Reading a minibinder's interface with PNO1

The target is PNO1, a pre-rRNA-processing protein that helps assemble the small ribosomal subunit. Its binding site here spans a helical surface, the neighbouring strands and their loops.

Target sequence: MDVQSRSVPIRMGKMKSIKDEWMKIYTPIVEICKIQIRMNIKARTIEMRTCEHTEDPAYLERAVQYIKAINLGFSIEDSMAILKFNDVFLDHLEISEVKTLRGIHAERAIGRIIGREGKTKGAIEEFSKAKVLVKDQNVHILGVVEDIRIAKDAVCRLIMGSKPGSVFNRLRIINSRLKEKYGGLQTVYEDHLRK

Starting binder, 86 residues: MDQDMARKTKKLLRNLIYQYENVEANNKEQEKKRKKQLKKAYKLAKEWAKAVKKGDQKALEKVLKEGLDVEKQLMDTFEEQEYHIP

Predicted structure:
């Protein structure tokens, strides 16, 4: 297998926190993925490559996604799901691509997604089972594909101007129908990201 | 004694010795730091072995804490590191 490598730039302001927890960050990549990893402090990048012990080169992309999640601000614990489970992904949507918003209106859309004391975002996470993070007018979503779709739908509706109560009612209905259709299977998927 | 902690601490110390043996020092202060920290990493490896042989959990925890400090000094002082390997 040819050596493949990837480099992830460290976001402004994240260097100290990544350094402070570096062993906790790199250990799963080395042990689970069998991927070689280092920090290039001069270039401000995290560099990863496959090696002779890497059983599946797809682990390189998963390691990159795990690092990108941490770099954005997801906890190490939440980001770990990307490495432990092959059906967990990091995705995003750009607020401006959902609706053309300028200035104060873009800020108001962000405020609607987060809600007072983060309660709207918290409810979206609870009902969708995905993790949600707002950064640089992007909404980043971590979870299994169906959970990401549910969270994206809720976020899009809030951007388009729907009231939080209407969005929560829709989420509650979706959850109720998933329970009827799959029975206990939802409990298995909930364990991926819950603490 | 926590065997998982012992295993992870051994890997940490092995990597630190490797790192400090191979990093480039750009000036006299960095070279002095490299030599000092490398010497400390070897000392910690000896303390790890003693702690594991005696099953001394408190000694193991101290070695891990000091090893993490040595790792922090590596990252704070040197621009590039070697790859962590499986």
């Amino acid at each position: 297998m040819d050596v493949q490598s990837r480099s992830v730039p460290i976001r402004m302001g994240k260097m100290k926190s990544i350094k402070d927890e570096w062993m906790k960050i790199y250990t799963p990549i080395v042990e689970i993925c069998k991927i070689q990893i280092r920090m290039n402090i001069k270039a401000r990048t995290i560099e990863m490559r496959t090696c002779e012990h890497t059983e599946d080169p797809a682990y390189l992309e998963r390691a990159v996604q795990y690092i990108k999640a941490i770099n954005l601000g997801f906890s190490i614990e939440d980001s770990m799901a990307i490495l432990k489970f092959n059906d967990v992904f990091l995705d995003h949507l750009e607020i401006s691509e959902v609706k053309t918003l300028r200035g104060i209106h873009a800020e108001r859309a962000i405020g609607r997604i987060i809600g007072r004391e983060g309660k709207t975002k918290g409810a979206i996470e609870e009902f969708s089972k995905a993790k949600v993070l707002v950064k640089d007018q992007n909404v980043h979503i971590l979870g299994v594909v169906e959970d990401i779709r549910i969270a994206k739908d809720a976020v899009c509706r809030l951007i388009m101007g729907s009231k939080p109560g209407s969005v929560f009612n829709r989420l509650r209905i979706i959850n109720s129908r998933l329970k009827e259709k799959y029975g206990g299977l939802q409990t298995v998927y909930e364990d991926h990201l819950r603490k | 004694m926590d065997q998982d902690m012992a295993r992870k601490t051994k890997k940490l110390l092995r990597n630190l010795i490797y790192q400090y043996e191979n990093v480039e020092a750009n000036n006299k202060e960095q070279e002095k730091k490299r030599k000092k920290q490398l010497k400390k990493a070897y000392k910690l490896a000896k303390e790890w072995a003693k702690a594991v042989k005696k099953g001394d959990q408190k000694a193991l925890e101290k070695v891990l804490k000091e090893g993490l400090d040595v790792e922090k000094q590596l990252m704070d002082t040197f621009e590039e590191q070697e790859y962590h390997i499986p």

The binder's first and third helices lie against target Lys19, Trp22, Met23, Tyr26 and Glu31, while its C-terminal tail follows the target strand from Gln36 to Asn40. All structures and binding effects here are computed predictions, not laboratory measurements. Each design mutates the parent, meaning the best binder so far, and is compared with it.

1. Should I expect L68W with Y83Q to leave binding intact, or change it? Result: Change it, for the worse, the prediction says. In the parent, helix 3's Leu68 rests on target Met23, and the tail's Tyr83 covers target Gln36, Ile37, Arg38, Glu47 and Arg49. The variant cannot be placed reliably; crowding at 68 or the missing ring at 83 could be responsible.

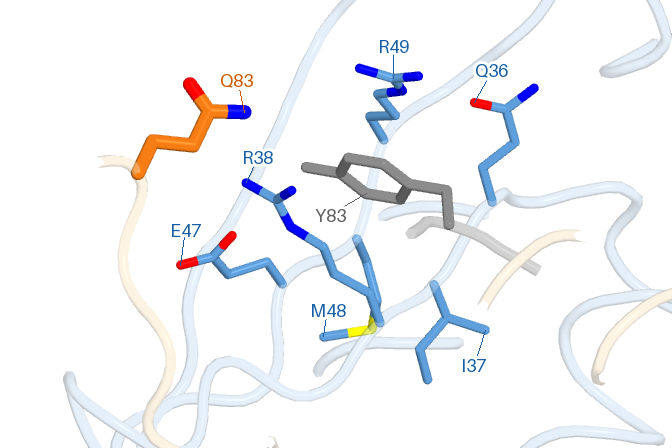
Y83Q overlaid on the parent's pose near target Gln36, Arg38 and Arg49, with the old side chain gray, the new orange and target residues blue. Dashes in these pictures mark polar contacts in a single prediction; a bond that most other predictions lack is treated as absent in the text.

2. Does the K11Q variant hold the target more tightly? Result: Seemingly not; its predicted grip stays similar, and the parent is kept. Lys11 in helix 1 forms a salt bridge with target Glu31, which glutamine only grazes. That bridge appears dispensable, perhaps because binder Arg7 also pairs with Glu31.

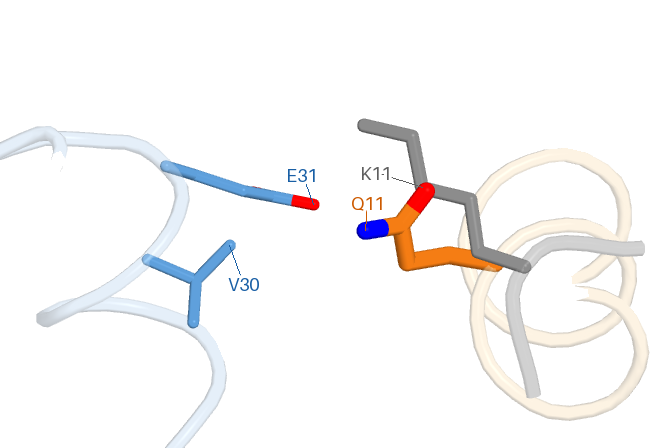
K11Q beside target Val30 and Glu31.

3. Suppose L12P were present. Would this become a poorer binder? Result: Yes, a poorer one, as modelled. Binder Leu12 leans on target Met23, whereas the proline variant has no dependable bound structure. Proline lacks a backbone amide hydrogen and probably disturbs helix 1.

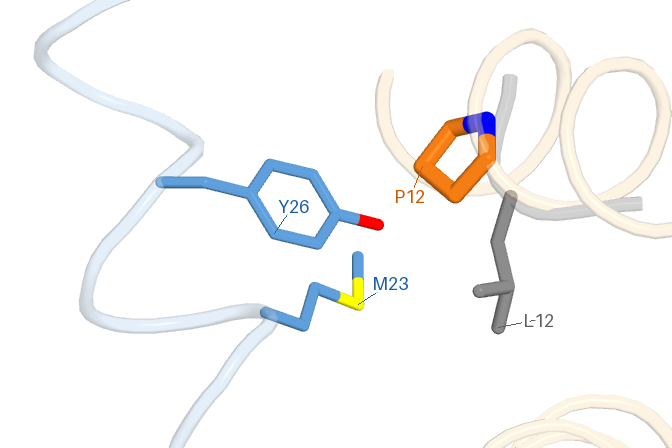
L12P overlaid on the parent's pose, near target Met23 and Tyr26.

4. Could H84D cost the binder some grip? Result: Yes, the predicted grip loosens. The tail's His84 nestles among target Trp22, Tyr26 and Ile37, hydrogen-bonding to Trp22 and pairing backbones with Ile37. The variant's placement is uncertain, but burying a carboxylate in this hydrophobic pocket is likely costly.

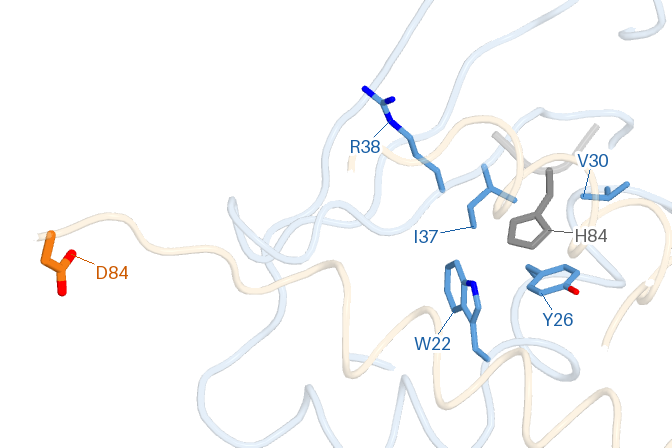
H84D overlaid on the parent's pose, among target Trp22, Tyr26 and Ile37.

5. What is the net effect of giving the parent E71Q and H84I? Result: A large net gain in predicted binding; this becomes the parent. In helix 3, Gln71 keeps glutamate's hydrogen bond to target Tyr26. Ile84 gives up the hydrogen bond to target Trp22 but retains the packing and backbone pairing, and binder Met75 now reaches target Met39. A nonpolar side chain plausibly suits the pocket better, though this design alone cannot separate the mutations.

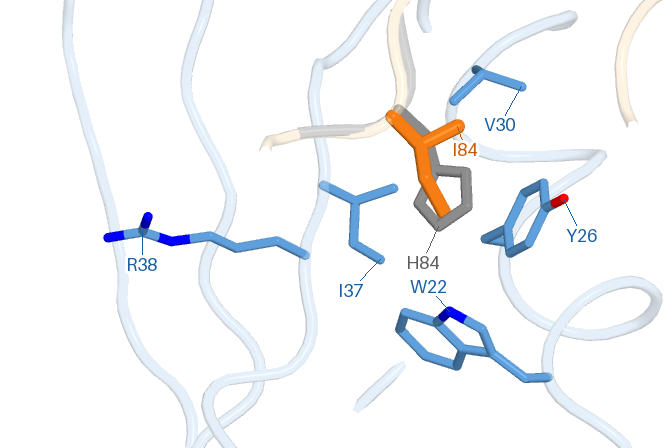
H84I among target Trp22, Tyr26, Val30 and Ile37.

6. If Q81N went into the binder, would the complex be more or less stable? Result: About equally stable by prediction, so Gln81 stays. Both tail residues make a backbone hydrogen bond with target Arg38, which apparently tolerates the shorter amide.

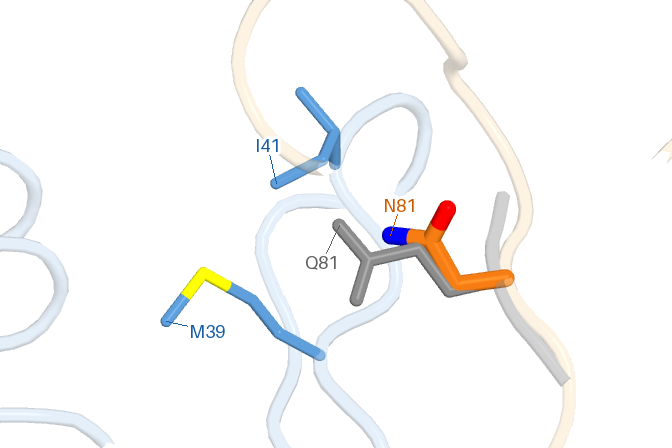
Q81N near target Met39 and Ile41.

7. Should I expect K8N with I84L to preserve binding, or change it? Result: Change it, for the worse, in the model. Position 8 in helix 1 only brushes the target either way. Leu84 keeps isoleucine's partners, while binder Arg7 loses its bridge to target Glu31. That loss or leucine's different branching might matter.

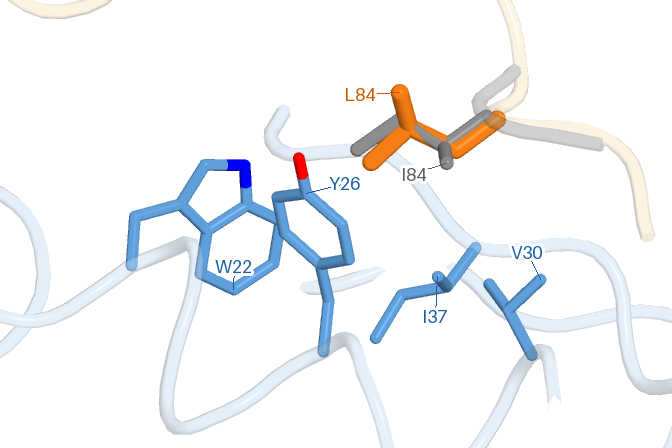
I84L among target Trp22, Tyr26 and Ile37.

8. Does the variant with I84F and I85S hold on more tightly? Result: Seemingly not; its modelled grip loosens. Phe84 keeps the backbone pairing and contact with target Tyr26, but no longer packs against Trp22 or Ile37. Ser85 trades packing against target Gln36 for a hydrogen bond. The ring may fit poorly, or serine may offer too little surface.

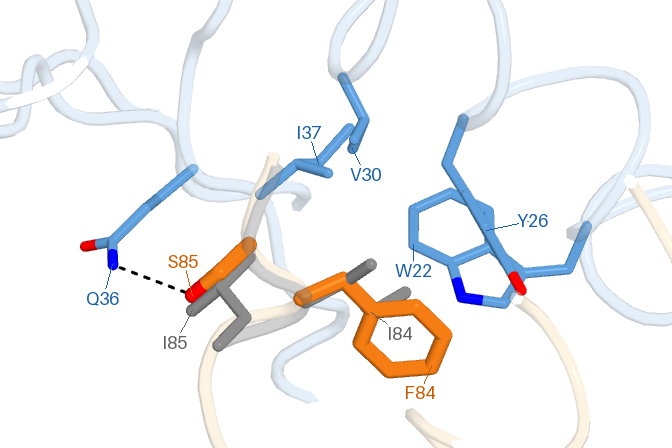
I84F and I85S with target Trp22, Tyr26, Gln36 and Ile37.

9. Suppose R7H and Y83Q were present. Would this be a poorer binder? Result: Yes, a far poorer one is predicted. The parent's Arg7 bridges to target Glu31, and its Tyr83 spreads across the target's strands; the variant yields no trustworthy pose. Both designs containing Y83Q suffer, which casts suspicion on it without isolating it.

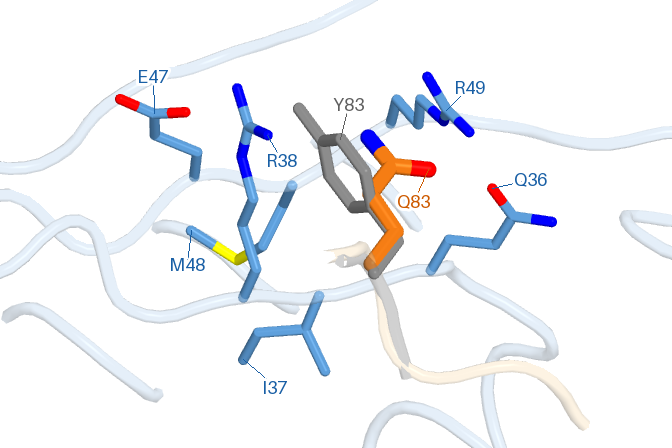
Y83Q overlaid on the parent's pose, near target Arg38, Glu47 and Arg49.

10. Could Q81D cost the binder some of its hold? Result: Yes, the computed hold loosens greatly. The backbone hydrogen bond with target Arg38 persists, so contacts do not explain this. Since similarly sized asparagine is tolerated, the negative charge is the likely problem.

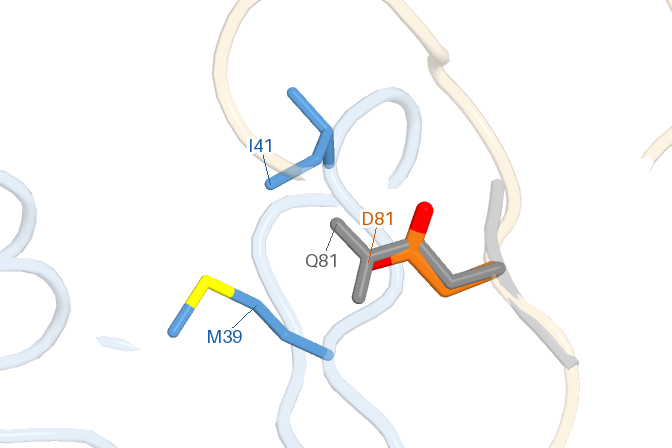
Q81D near target Met39 and Ile41.

11. What is the net effect of adding N26E and I85Q? Result: A net gain in predicted binding, and both carry forward. Binder loop position 26 has no lasting target contact before or after. Gln85 packs against target Gln36 as isoleucine does and adds a hydrogen bond to it. That is an appealing explanation, although N26E may contribute.

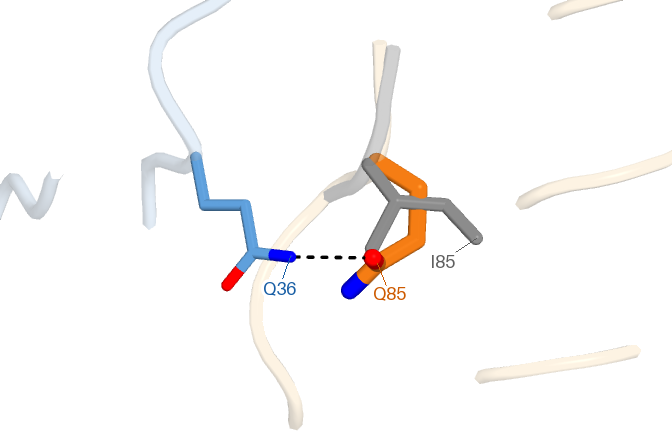
I85Q beside target Gln36.

12. If E80R went in, would the complex be more or less stable? Result: About equally stable, as computed; the parent stands. The tail's Glu80 skims target Asn40 and Lys42, while arginine sits near the like-charged target Arg38. Contacts elsewhere are both gained and lost, and may balance out.

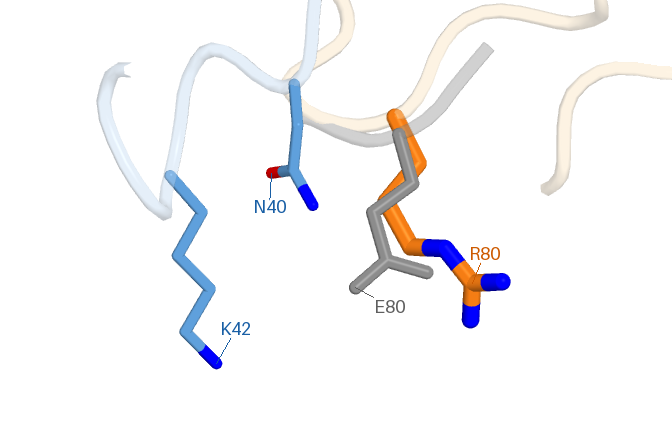
E80R near target Asn40 and Lys42.

13. Should I expect L12I with I84H to leave binding intact, or change it? Result: Change it, much for the worse, by prediction. Ile12 still touches target Met23, and His84 regains its hydrogen bond to target Trp22, but the binder's helices lose contacts, including Arg7's salt bridge. Read alongside design 5, this suggests isoleucine is preferred at 84, though L12I may share the blame.

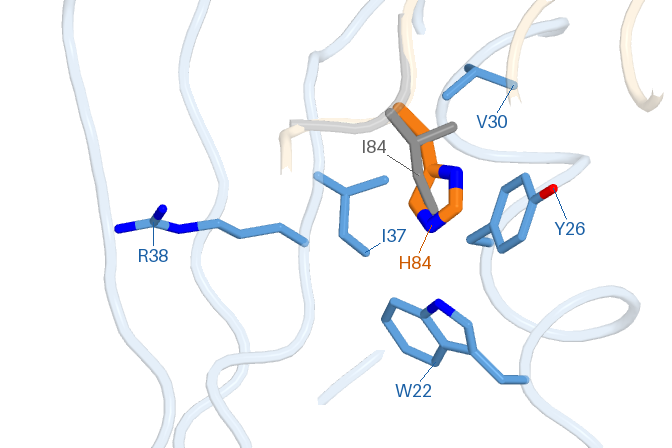
I84H among target Trp22, Tyr26 and Ile37.

14. Does the variant with L68M and Y83R grip more tightly? Result: Seemingly not; its predicted grip loosens sharply. Met68 scarcely reaches target Met23, where leucine packs. Arg83 keeps much of tyrosine's footprint and forms a salt bridge with target Glu47, but lies close to target Arg38 and Arg49. Repulsion and poorer packing could both outweigh the new bridge.

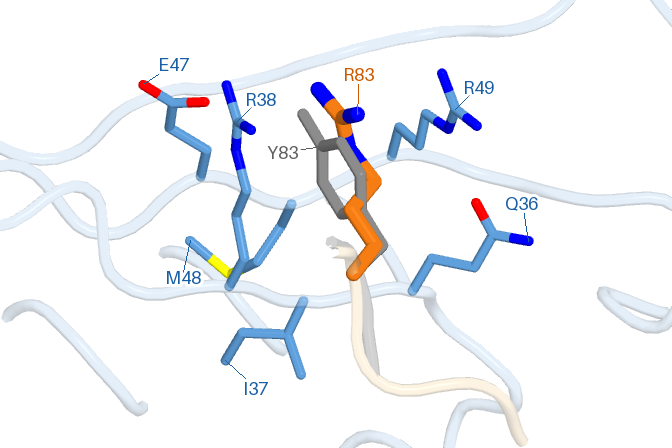
Y83R with target Arg38, Glu47 and Arg49.

15. Suppose I84A were present. Would the binder become poorer? Result: Yes, far poorer, as modelled. Ala84 retains the backbone pairing, but of isoleucine's packing partners only target Tyr26 remains, and binder Gln71 loses its hydrogen bond to that residue. This single mutation suggests that the pocket needs filling and that backbone pairing cannot compensate.

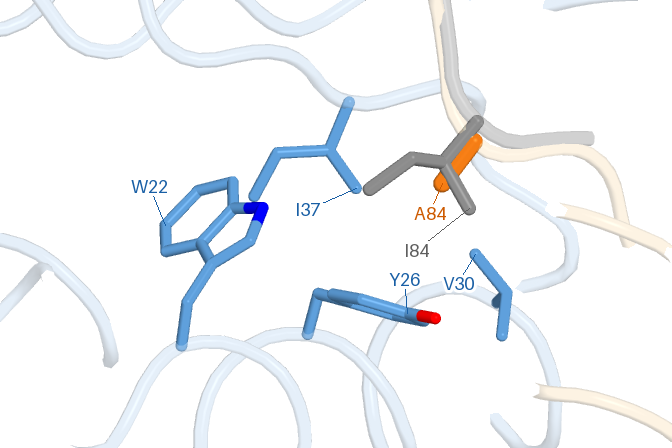
I84A among target Trp22, Tyr26 and Ile37.

16. Could E82P cost the binder some grip? Result: No, the predicted grip tightens, and the mutation is kept. Glutamate and proline both merely graze target Arg38, so contacts offer no explanation. Proline may stiffen the tail in a shape suited to binding.

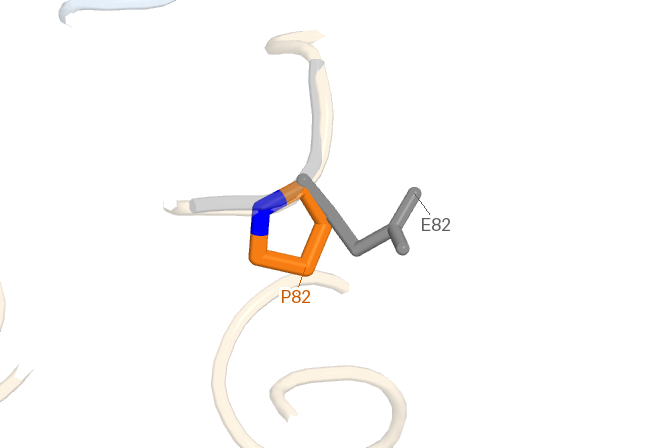
E82P, with no target residue close enough to be drawn.

The best design overall carries N26E, E71Q, E82P, H84I and I85Q. It is predicted to bind far better than the start, with a confidently modelled interface.

Final sequence: MDQDMARKTKKLLRNLIYQYENVEAENKEQEKKRKKQLKKAYKLAKEWAKAVKKGDQKALEKVLKEGLDVQKQLMDTFEEQPYIQP

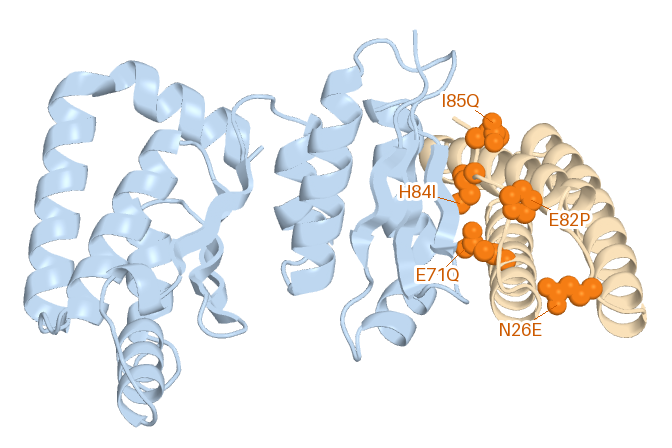
The final complex, with the target pale blue, the binder pale orange and side chains that differ from the start as orange spheres.

The predictions favor a binder whose tail pairs backbones with target Ile37 and Ile41. At binder position 84 they favor isoleucine, filling the pocket formed by target Trp22, Tyr26 and Ile37. Around it, the preferred tail has a neutral amide at 81, proline at 82, tyrosine at 83 lying across the strands, and glutamine at 85 against target Gln36.

On the binder's helices, the favored design keeps Leu12 and Leu68 against target Met23, Arg7 paired with target Glu31, and Gln71 hydrogen-bonded to target Tyr26. Binder Met75 and Asp76 also meet target Lys19, though neither is varied here. Positions 11 and 80 tolerate the substitutions tried.

The predictions argue most directly against proline at 12, aspartate at 81 or 84, and alanine at 84. With less certainty, because the mutations come in pairs, they also disfavor leucine, phenylalanine or histidine at 84, and glutamine or arginine at 83.